Side-chain replacements in an antibody Fv against a GntR-type domain

The starting design was an antibody Fv whose heavy and light chains sat mainly against loops and strands of an HTH gntR-type domain-containing protein from Pseudomonadota. All structures, and all gains, losses and neutral effects, were computed estimates rather than measurements.

Target sequence: MRNPQHALKIDIDRRQTLPIYLQICERFKAAIRAKHLKPGDRVPALRALATQLNTARGTVETAYDILVDEGYLQMRGAAGTFVSSSLPASVLNLAAPRVRECADVPRAEPALT

Starting design: VH: EVQLVESGGGLVQPGGSLRLSCAASEFIDGPQRSSWVRQAPGKGLEWVSVIWDDGETYYADSVKGRFTISRDNSKNTLYLQMNSLRAEDTGVYYCARWVRIDKEYWGQGTLVTVSS VL: DIQMTQSPSSLSASVGDRVTITCQASQDISDFLNWYQQKPGKAPKLLIFDATSLNTGVPSRFSASGSGTDFTFTISSLQPEDIATYYCHQFDSYPLTFGQGTRLEIK

Predicted structure:
């Protein structure tokens, strides 16, 4: 039986102003930082997670696309989606958020595709 | 260590049916992709079917419409319902579960023989 | 469908030899390819995942390279326990496919 205090559930709070897809992103990042999701672990299929969270598949897809673009997840063809084997340096650095890491900063390529 | 055990193989006549089961020795946490792979005597490996954690299924063309993959999560068991069996379906059927990019669990296989 | 063509179909080599097996995909599959070892009467064992990555517990004499359509699997110094059939397997798209296998024997 799994101990909930040692694993982070993916959950969302609809009362927050933060969009649901960004909440999903943060939950995955937190789980990876806490080592509850490890490099090489499989993550749920889009429809499975959307059903679990009672949200649209497109919302989960947007979150996964961002996580892939930022190097947290990798899509491996018909094998599915996994936690990246090469996590970005920012995952290893738990320092307070920097201004240039906020979503408002113009980046060359937001990774919706 | 997780062990997968297939069962339900045997001798069956063409046109008959069999149901294969694959039980895991302990609960496997996390999303899984579960599959059946078969091997005819003296031949290579052939992918048969896969079921995803959301219930989506895919089949090889050679078995589509005749075989049905399913899963009972409460029993930690994977199934393959095989109908309208043919001689070319003869072989060892392996189940496999894939939870990590570098980790696969395989059973030891169950023999299906389709012969008049 | 993606066809996976292995060469050679069988191979006989001496202990200590370098062994090379190739696998060609009929279309670009990126690095979505695994290599398996199967000994008689046993289930396949994953040796190399994602075309080049050596799995945990697999001896360092095993290696692999390639991406796209051309893939190579190498045993740098053949050992008696390496007698097996080796398969490449693509997981880029359905239907999933294996190469036909390469049966490796000791001379």
């Amino acid at each position: 039986m799994r101990n909930p205090q040692h694993a982070l559930k993916i959950d969302i709070d609809r009362r927050q102003t933060l969009p649901i897809y960004l909440q999903i992103c943060e939950r995955f990042k937190a789980a990876i930082r806490a080592k509850h999701l490890k490099p090489g672990d499989r993550v749920p299929a889009l429809r499975a997670l959307a059903t679990q969270l009672n949200t649209a598949r497109g919302t989960v897809e947007t979150a996964y696309d961002i996580l892939v673009d930022e190097g947290y997840l990798q899509m491996r063809g018909a094998a599915g989606t996994f936690v990246s084997s090469s996590l970005p340096a920012s995952v290893l650095n738990l320092a307070a958020p920097r201004v240039r890491e906020c979503a408002d900063v113009p980046r060359a390529e937001p990774a919706l595709t | 260590e997780v062990q997968l055990v297939e069962s339900g193989g045997g001798l069956v006549q063409p046109g008959g049916s069999l149901r294969l089961s694959c039980a895991a020795s302990e609960f496997i946490d996390g999303p899984q992709r579960s599959s059946w792979v078969r091997q005819a005597p003296g031949k290579g490996l052939e992918w048969v079917s896969v079921i995803w954690d959301d219930g989506e299924t895919y089949y090889a063309d050679s078995v589509k419409g005749r075989f049905t993959i399913s899963r009972d999560n409460s029993k930690n068991t994977l199934y393959l319902q095989m109908n309208s069996l043919r001689a070319e379906d003869t072989g060892v059927y392996y189940c496999a579960r894939w939870v990590r990019i570098d980790k696969e669990y395989w059973g030891q296989g169950t023999l299906v023989t389709v012969s008049s | 469908d993606i066809q996976m063509t292995q060469s050679p179909s069988s191979l006989s080599a001496s202990v200590g030899d370098r062994v090379t097996i190739t696998c060609q995909a009929s279309q670009d599959i990126s690095d979505f390819l695994n290599w398996y070892q199967q000994k008689p009467g046993k289930a396949p064992k994953l040796l190399i995942f994602d075309a080049t990555s050596l799995n945990t517990g697999v001896p360092s004499r095993f290696s692999a390279s390639g991406s796209g359509t051309d893939f190579t699997f190498t045993i740098s110094s053949l050992q008696p326990e390496d007698i097996a059939t080796y398969y490449c397997h693509q997981f880029d798209s359905y239907p999933l496919t294996f190469g036909q296998g390469t049966r490796l024997e000791i001379k």

Numbering is sequential along each chain, not by an antibody scheme. Binder residues are labelled heavy or light; all others are the target's.

The heavy CDRs followed the target from Pro39 to Ala48, with salt bridges from heavy Arg100 to Asp41 and from heavy Glu56 to Arg47. Light Asp31 and Asp50 paired with the target's Arg76, and both chains closed around the small residues Ala78, Ala79 and Gly80. Each step modified the best design so far, called the incumbent.

The first step, heavy R100T+I101F, was predicted to make the binder far less potent than the incumbent. Heavy Arg100 had reached the target's Asp41 and the Pro39 backbone, while heavy Ile101 rested against Gly40, Arg76 and Phe82. The variant could not be placed reliably. Threonine cannot form the salt bridge and phenylalanine may have crowded the site, but their effects were not separable.

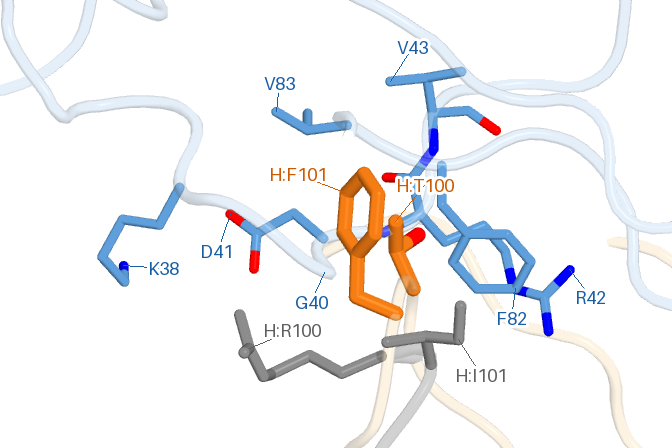
Heavy R100T+I101F laid onto the earlier pose near target Gly40, Asp41 and Phe82, with old side chains gray, new ones orange and target residues blue. Throughout, dashed lines are the polar contacts of just the one model drawn; the description keeps to bonds found in a majority of the models.

With heavy P31D+W52M, the modelled interaction lost strength against the incumbent. Heavy Pro31 had lain against the target's Arg42, Val43 and Pro44, and heavy Trp52 had covered Ala78 to Gly80. No dependable pose emerged; trading rings for more flexible side chains perhaps loosened the fit.

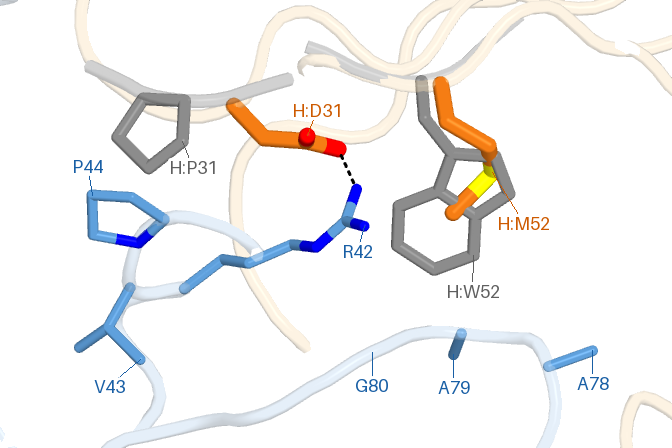
Heavy P31D+W52M near target Arg42 to Pro44 and Ala78 to Gly80.

Heavy D53G + light Y94M performed far worse than the incumbent in the prediction. Heavy Asp53 and light Tyr94 had hydrogen-bonded to the target backbone at Ala45 and Ala78, respectively. Neither new residue offers an equivalent polar group, though the uncertain placement left the cause open.

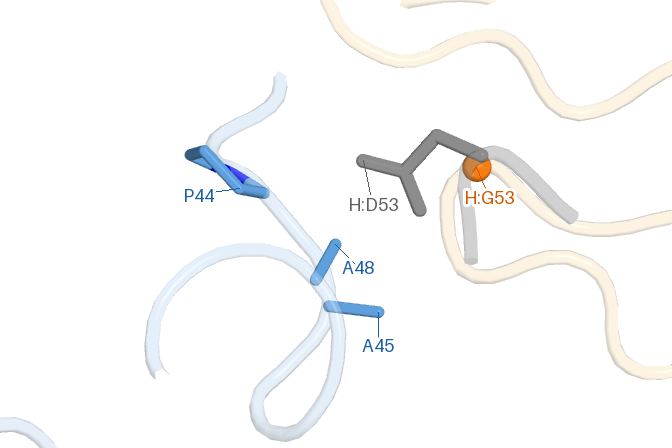
Heavy D53G laid onto the earlier pose near target Pro44, Ala45 and Ala48.

The light D31E+D92Y variant was expected to associate far less readily than the incumbent. Light Asp31 had paired with the target's Arg76, and light Asp92 had bonded to Ala78 through its backbone. With no trustworthy pose, either a longer acid or a bulky ring could have been responsible.

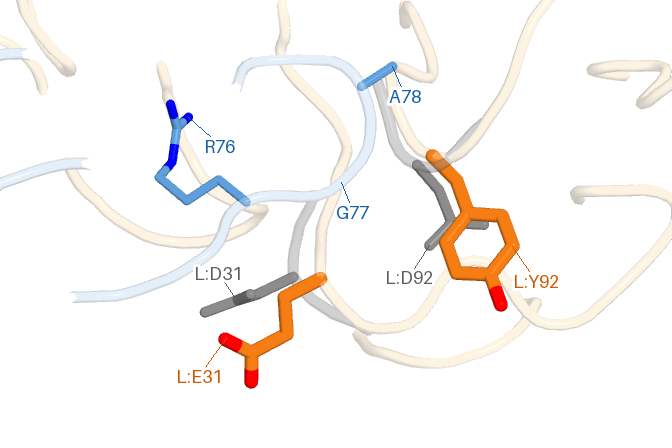
Light D31E+D92Y beside target Arg76, Gly77 and Ala78.

For heavy R33K+W98A, predicted association was favored over the incumbent, and both replacements were kept. Heavy Arg33 had bonded to the target's Ala78 backbone but stood near the like charge of Arg42, which the lysine only grazed. Heavy Ala98 gave up tryptophan's contact with Ala79 yet retained the backbone hydrogen bond to Arg42. Reduced repulsion or crowding may have outweighed the lost contacts.

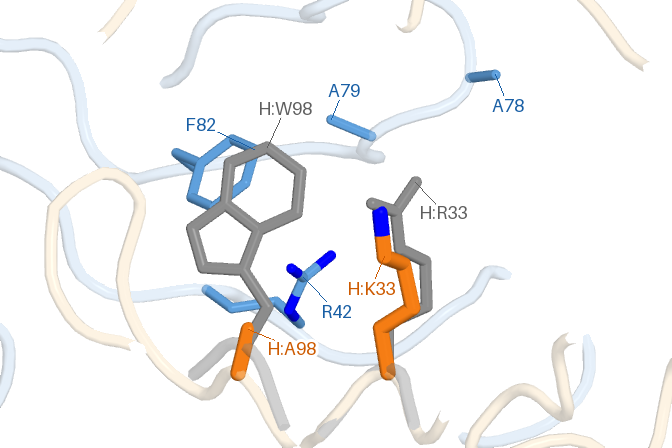
Heavy R33K+W98A near target Arg42, Ala78 and Ala79.

Light D50M was computed to leave the binder far less potent than the incumbent. Light Asp50 had formed a salt bridge with the target's Arg76, which neutral methionine cannot do, and the variant had no reliable pose. Since this replacement stood alone, it suggested that the charge pair mattered, even with light Asp31 still present.

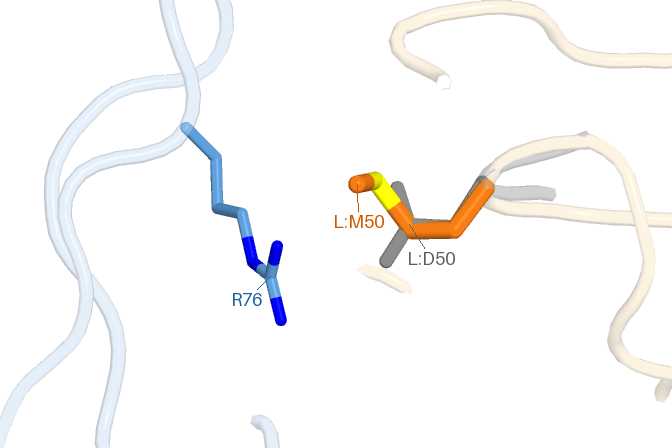
Light D50M beside target Arg76.

With light D92K, the predicted interaction kept about the strength of the incumbent, which stayed. Lysine made the same backbone hydrogen bond to the target's Ala78 as aspartate had, probably explaining why a charge reversal was tolerated. Contacts gained by heavy Ile101 and light Asp31 with Arg76 brought no clear benefit.

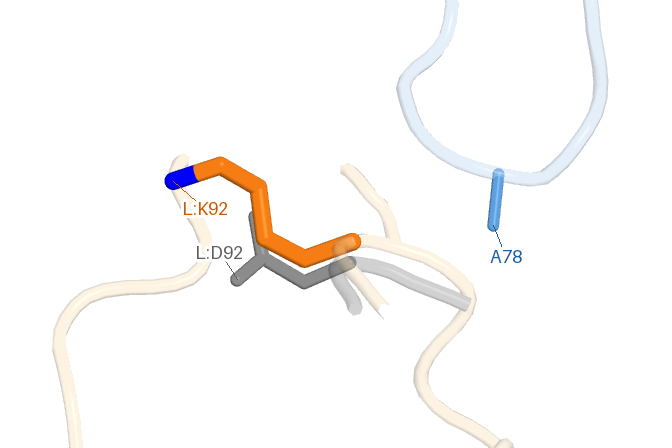
Light D92K beside target Ala78.

Heavy P31Q performed on par with the incumbent in the model and was not adopted. Glutamine lost proline's packing on the target's Arg42 to Pro44, and the binder shifted. Heavy Trp52 left Ala78 and Gly80, and heavy Asp53 lost its bond to Ala45. In apparent compensation, heavy Asp53 and Asp54 paired with Arg42, and heavy Gln32 bonded to the Gly40 backbone.

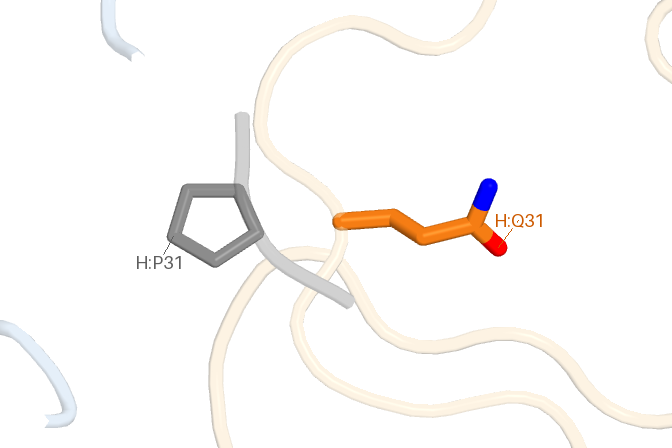
Heavy P31Q, with the old binder laid onto the new pose and no target residue close enough to draw.

The light F91T+D92K variant was predicted to associate more readily and became the incumbent. Light Phe91 had packed against the target's Arg76 and Ala79; threonine gave that up but extended its backbone bonding from Ala78 to Ala79 too. Light Lys92 kept its bond to Ala78, and light Asp31, light Asp50 and heavy Ile101 gained contacts with Arg76. Because D92K alone had been neutral, the gain pointed to F91T, at least in this pairing, perhaps because a smaller side chain let the backbones approach.

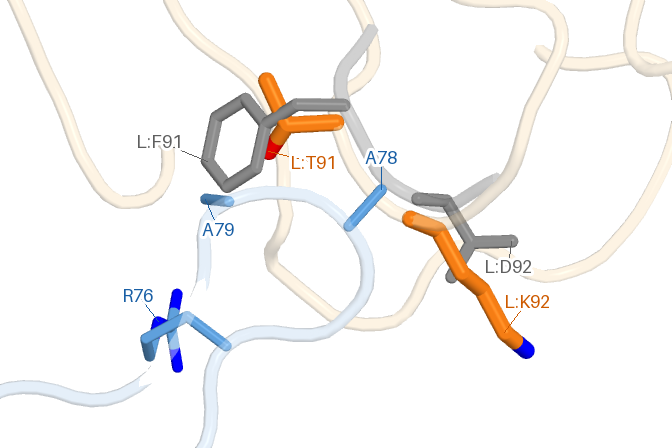
Light F91T+D92K near target Arg76, Ala78 and Ala79.

For heavy W52Q+D54V, computed association was disfavored relative to the incumbent. Heavy Trp52 had spread over the target's Arg42 and Ala78 to Gly80, whereas glutamine merely brushed Ala78. Heavy Val54 still met Arg47 and Ala48, but lost Ala45 and removed a negative charge beside an arginine. Either loss could have contributed.

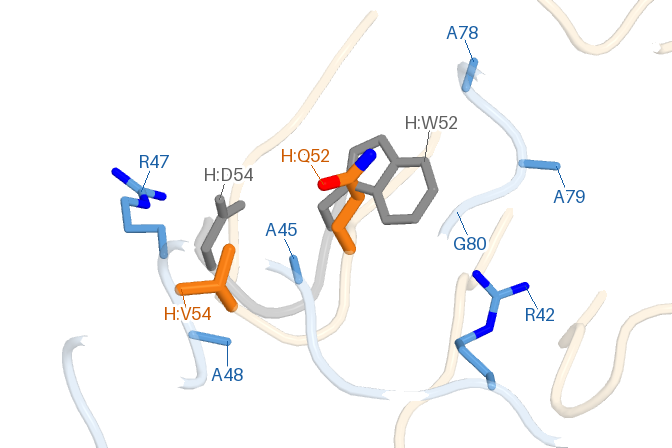
Heavy W52Q+D54V near target Ala45, Arg47 and Ala78 to Gly80.

Light Y94H was expected to make the binder more potent than the incumbent and was carried forward. Histidine still packed against the target's Ala78, but tyrosine's hydrogen bond to that backbone disappeared, as did heavy Trp52's contact with Arg42. These losses did not explain the gain, although they suggested that the tyrosine bond was dispensable.

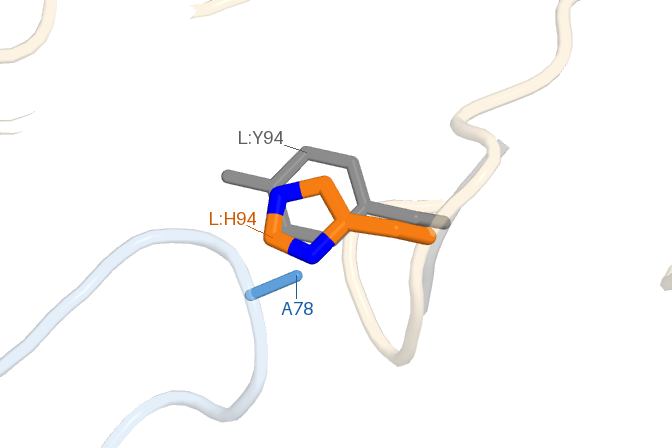
Light Y94H beside target Ala78.

With heavy P31I, the modelled interaction lost a great deal of strength against the incumbent. Proline had fitted against the target's Arg42 to Pro44, and the isoleucine variant found no convincing placement. Given that glutamine had been tolerated in a shifted pose, branched isoleucine perhaps suited neither arrangement.

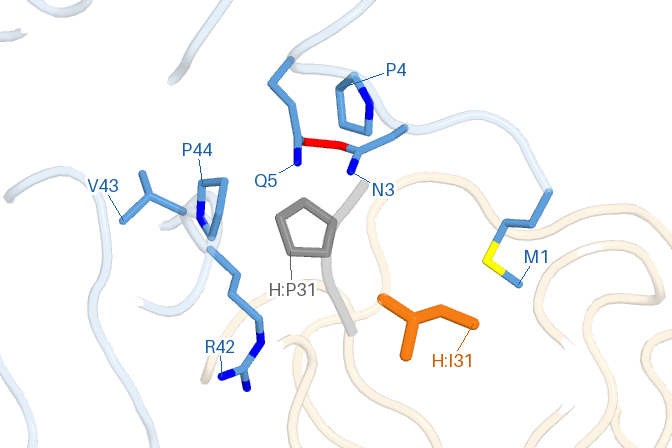
Heavy P31I laid onto the earlier pose near target Pro4 and Arg42 to Pro44.

Heavy I101T + light S93G performed worse than the incumbent in the prediction. Heavy Thr101 retained the backbone bond to the target's Gly40 and packing on Phe82, but lost isoleucine's packing on Gly40 and Arg76. Light residue 93 scarcely reached Ala78 either way, while heavy Lys33 came close to the like charge of Arg42. Reduced nonpolar contact was a plausible cause, though glycine's flexibility could also have mattered.

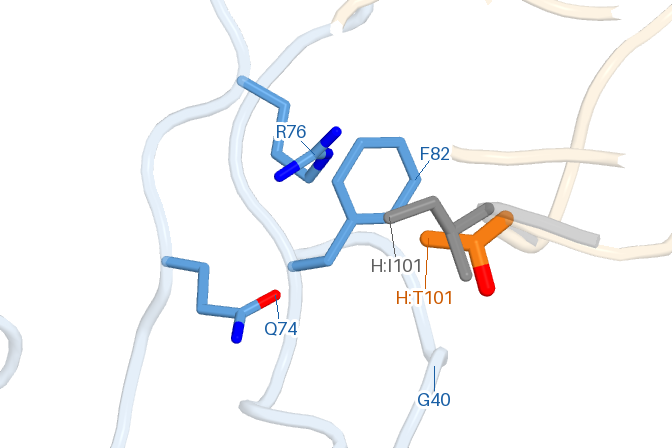
Heavy I101T near target Gly40, Arg76 and Phe82.

The heavy R100H + light H94F variant was computed to associate far less readily than the incumbent. Heavy His100 still touched the target's Gly40 and hydrogen-bonded to Asp41, but the salt bridge and the bond to Pro39 were gone. Light Phe94 packed on Ala78 as histidine had. Suspicion therefore fell on the shorter, largely uncharged heavy His100, though it was not tested alone.

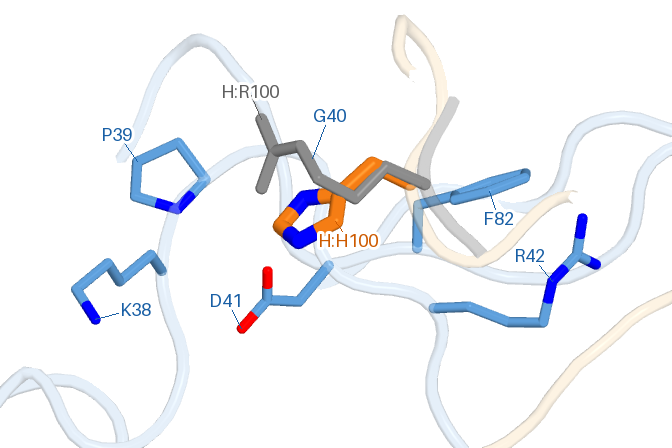
Heavy R100H near target Pro39, Gly40 and Asp41.

For heavy F27I+G30R, predicted association was strongly disfavored relative to the incumbent. Heavy Phe27 had made no persistent target contact, and heavy Gly30 had only skimmed the target's Pro4. The variant's pose was unreliable, and such sparse contacts did not explain the decline; a disturbed CDR-H1 shape was one possibility.

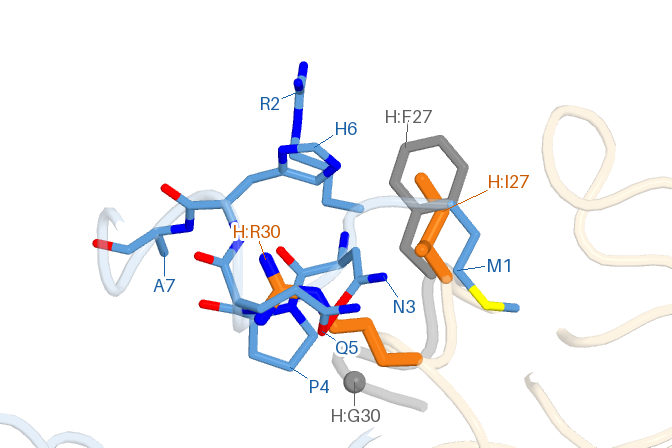
Heavy F27I+G30R laid onto the earlier pose near target Met1 to Ala7.

Heavy K33I+S34E was predicted to render the binder more potent, and this variant became the incumbent. Heavy Lys33 had hardly touched the target's Arg42, Ala78 and Ala79, whereas isoleucine packed against Arg42. An uncharged side chain can lie along arginine without repulsion, which may have helped despite heavy Trp52 losing Ala79. Heavy residue 34 made no lasting target contact before or after, but an indirect contribution remained possible.

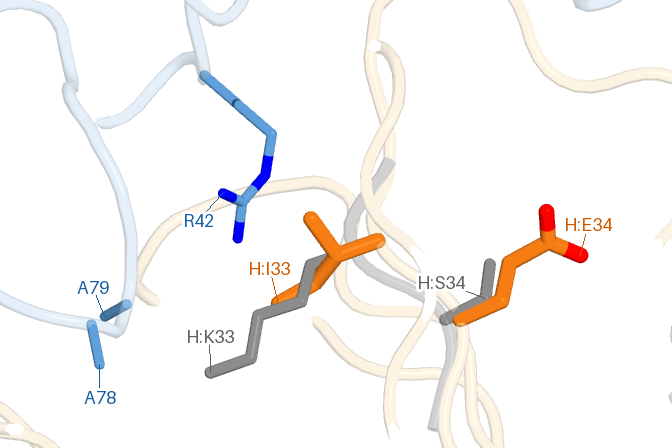
Heavy K33I+S34E near target Arg42, Ala78 and Ala79.

With heavy P31G+I101Y, the computed interaction became far weaker than the incumbent's. Heavy Gly31 kept only a glancing contact with the target's Arg42. Heavy Tyr101 packed on Gly40 and Phe82 but lost the Gly40 backbone bond and the Arg76 contact. The binder shifted, costing heavy Glu56 its packing on Arg47 and light Thr91 its bond to Ala79. Lost proline packing and added bulk could each have unseated it.

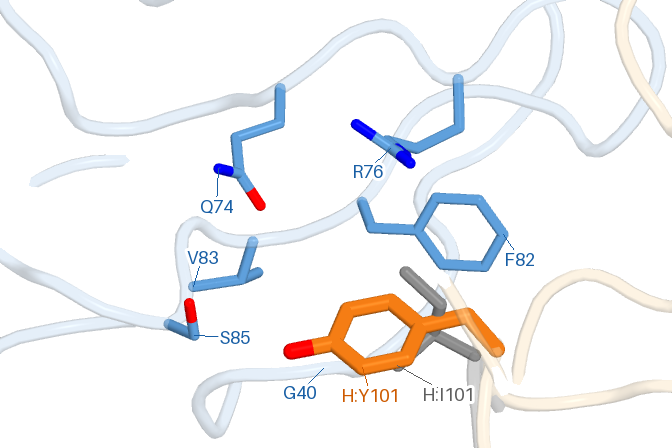
Heavy P31G+I101Y, showing Tyr101 near target Gly40, Arg76 and Phe82.

The best design overall carried heavy R33I+S34E+W98A and light F91T+D92K+Y94H relative to the start. It was predicted to bind far better than the starting design, with a confidently modelled interface.

Final design: VH: EVQLVESGGGLVQPGGSLRLSCAASEFIDGPQIESWVRQAPGKGLEWVSVIWDDGETYYADSVKGRFTISRDNSKNTLYLQMNSLRAEDTGVYYCARAVRIDKEYWGQGTLVTVSS VL: DIQMTQSPSSLSASVGDRVTITCQASQDISDFLNWYQQKPGKAPKLLIFDATSLNTGVPSRFSASGSGTDFTFTISSLQPEDIATYYCHQTKSHPLTFGQGTRLEIK

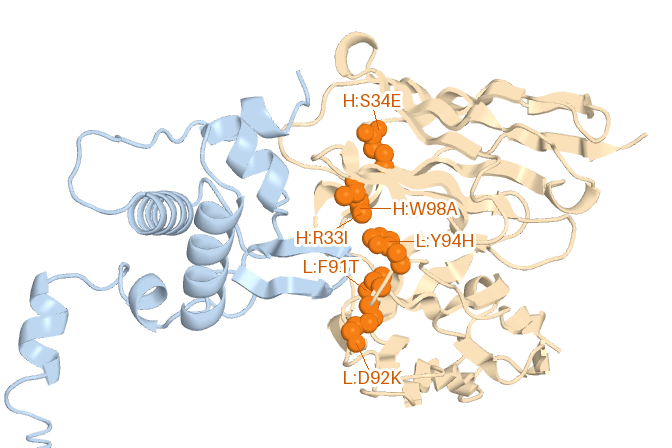
The final complex, with the target pale blue, the binder pale orange and side chains differing from the start as orange spheres.

Taken together, the predictions favored complementary charges at particular sites: light Asp50 and Asp31 against the target's Arg76, and heavy Arg100 against Asp41. Light Asp50 had the most direct support, while the pairing of heavy Glu56 with Arg47 persisted without being tested. Beside the target's Arg42, they favored designs with a nonpolar residue at heavy 33 rather than another positive charge.

The favored packing came from compact heavy Pro31 against the target's Arg42 to Pro44, broad heavy Trp52 over Ala78 and Gly80, and medium-sized, aliphatic heavy Ile101 among Gly40, Arg76 and Phe82. Heavy Asp53 and Asp54 stayed beside Ala45, and histidine was preferred to tyrosine at light 94. Where the binder bonded through its backbone, large rings appeared unnecessary: alanine served at heavy 98, threonine at light 91, and either aspartate or lysine at light 92.

The changes to avoid, on these predictions, were removing the acid at light 50 and placing isoleucine at heavy 31. Variants that replaced heavy Arg100, Trp52 or Ile101, or altered heavy Phe27 and Gly30, also fared worse, although those warnings came from paired replacements and could not be assigned to a single residue.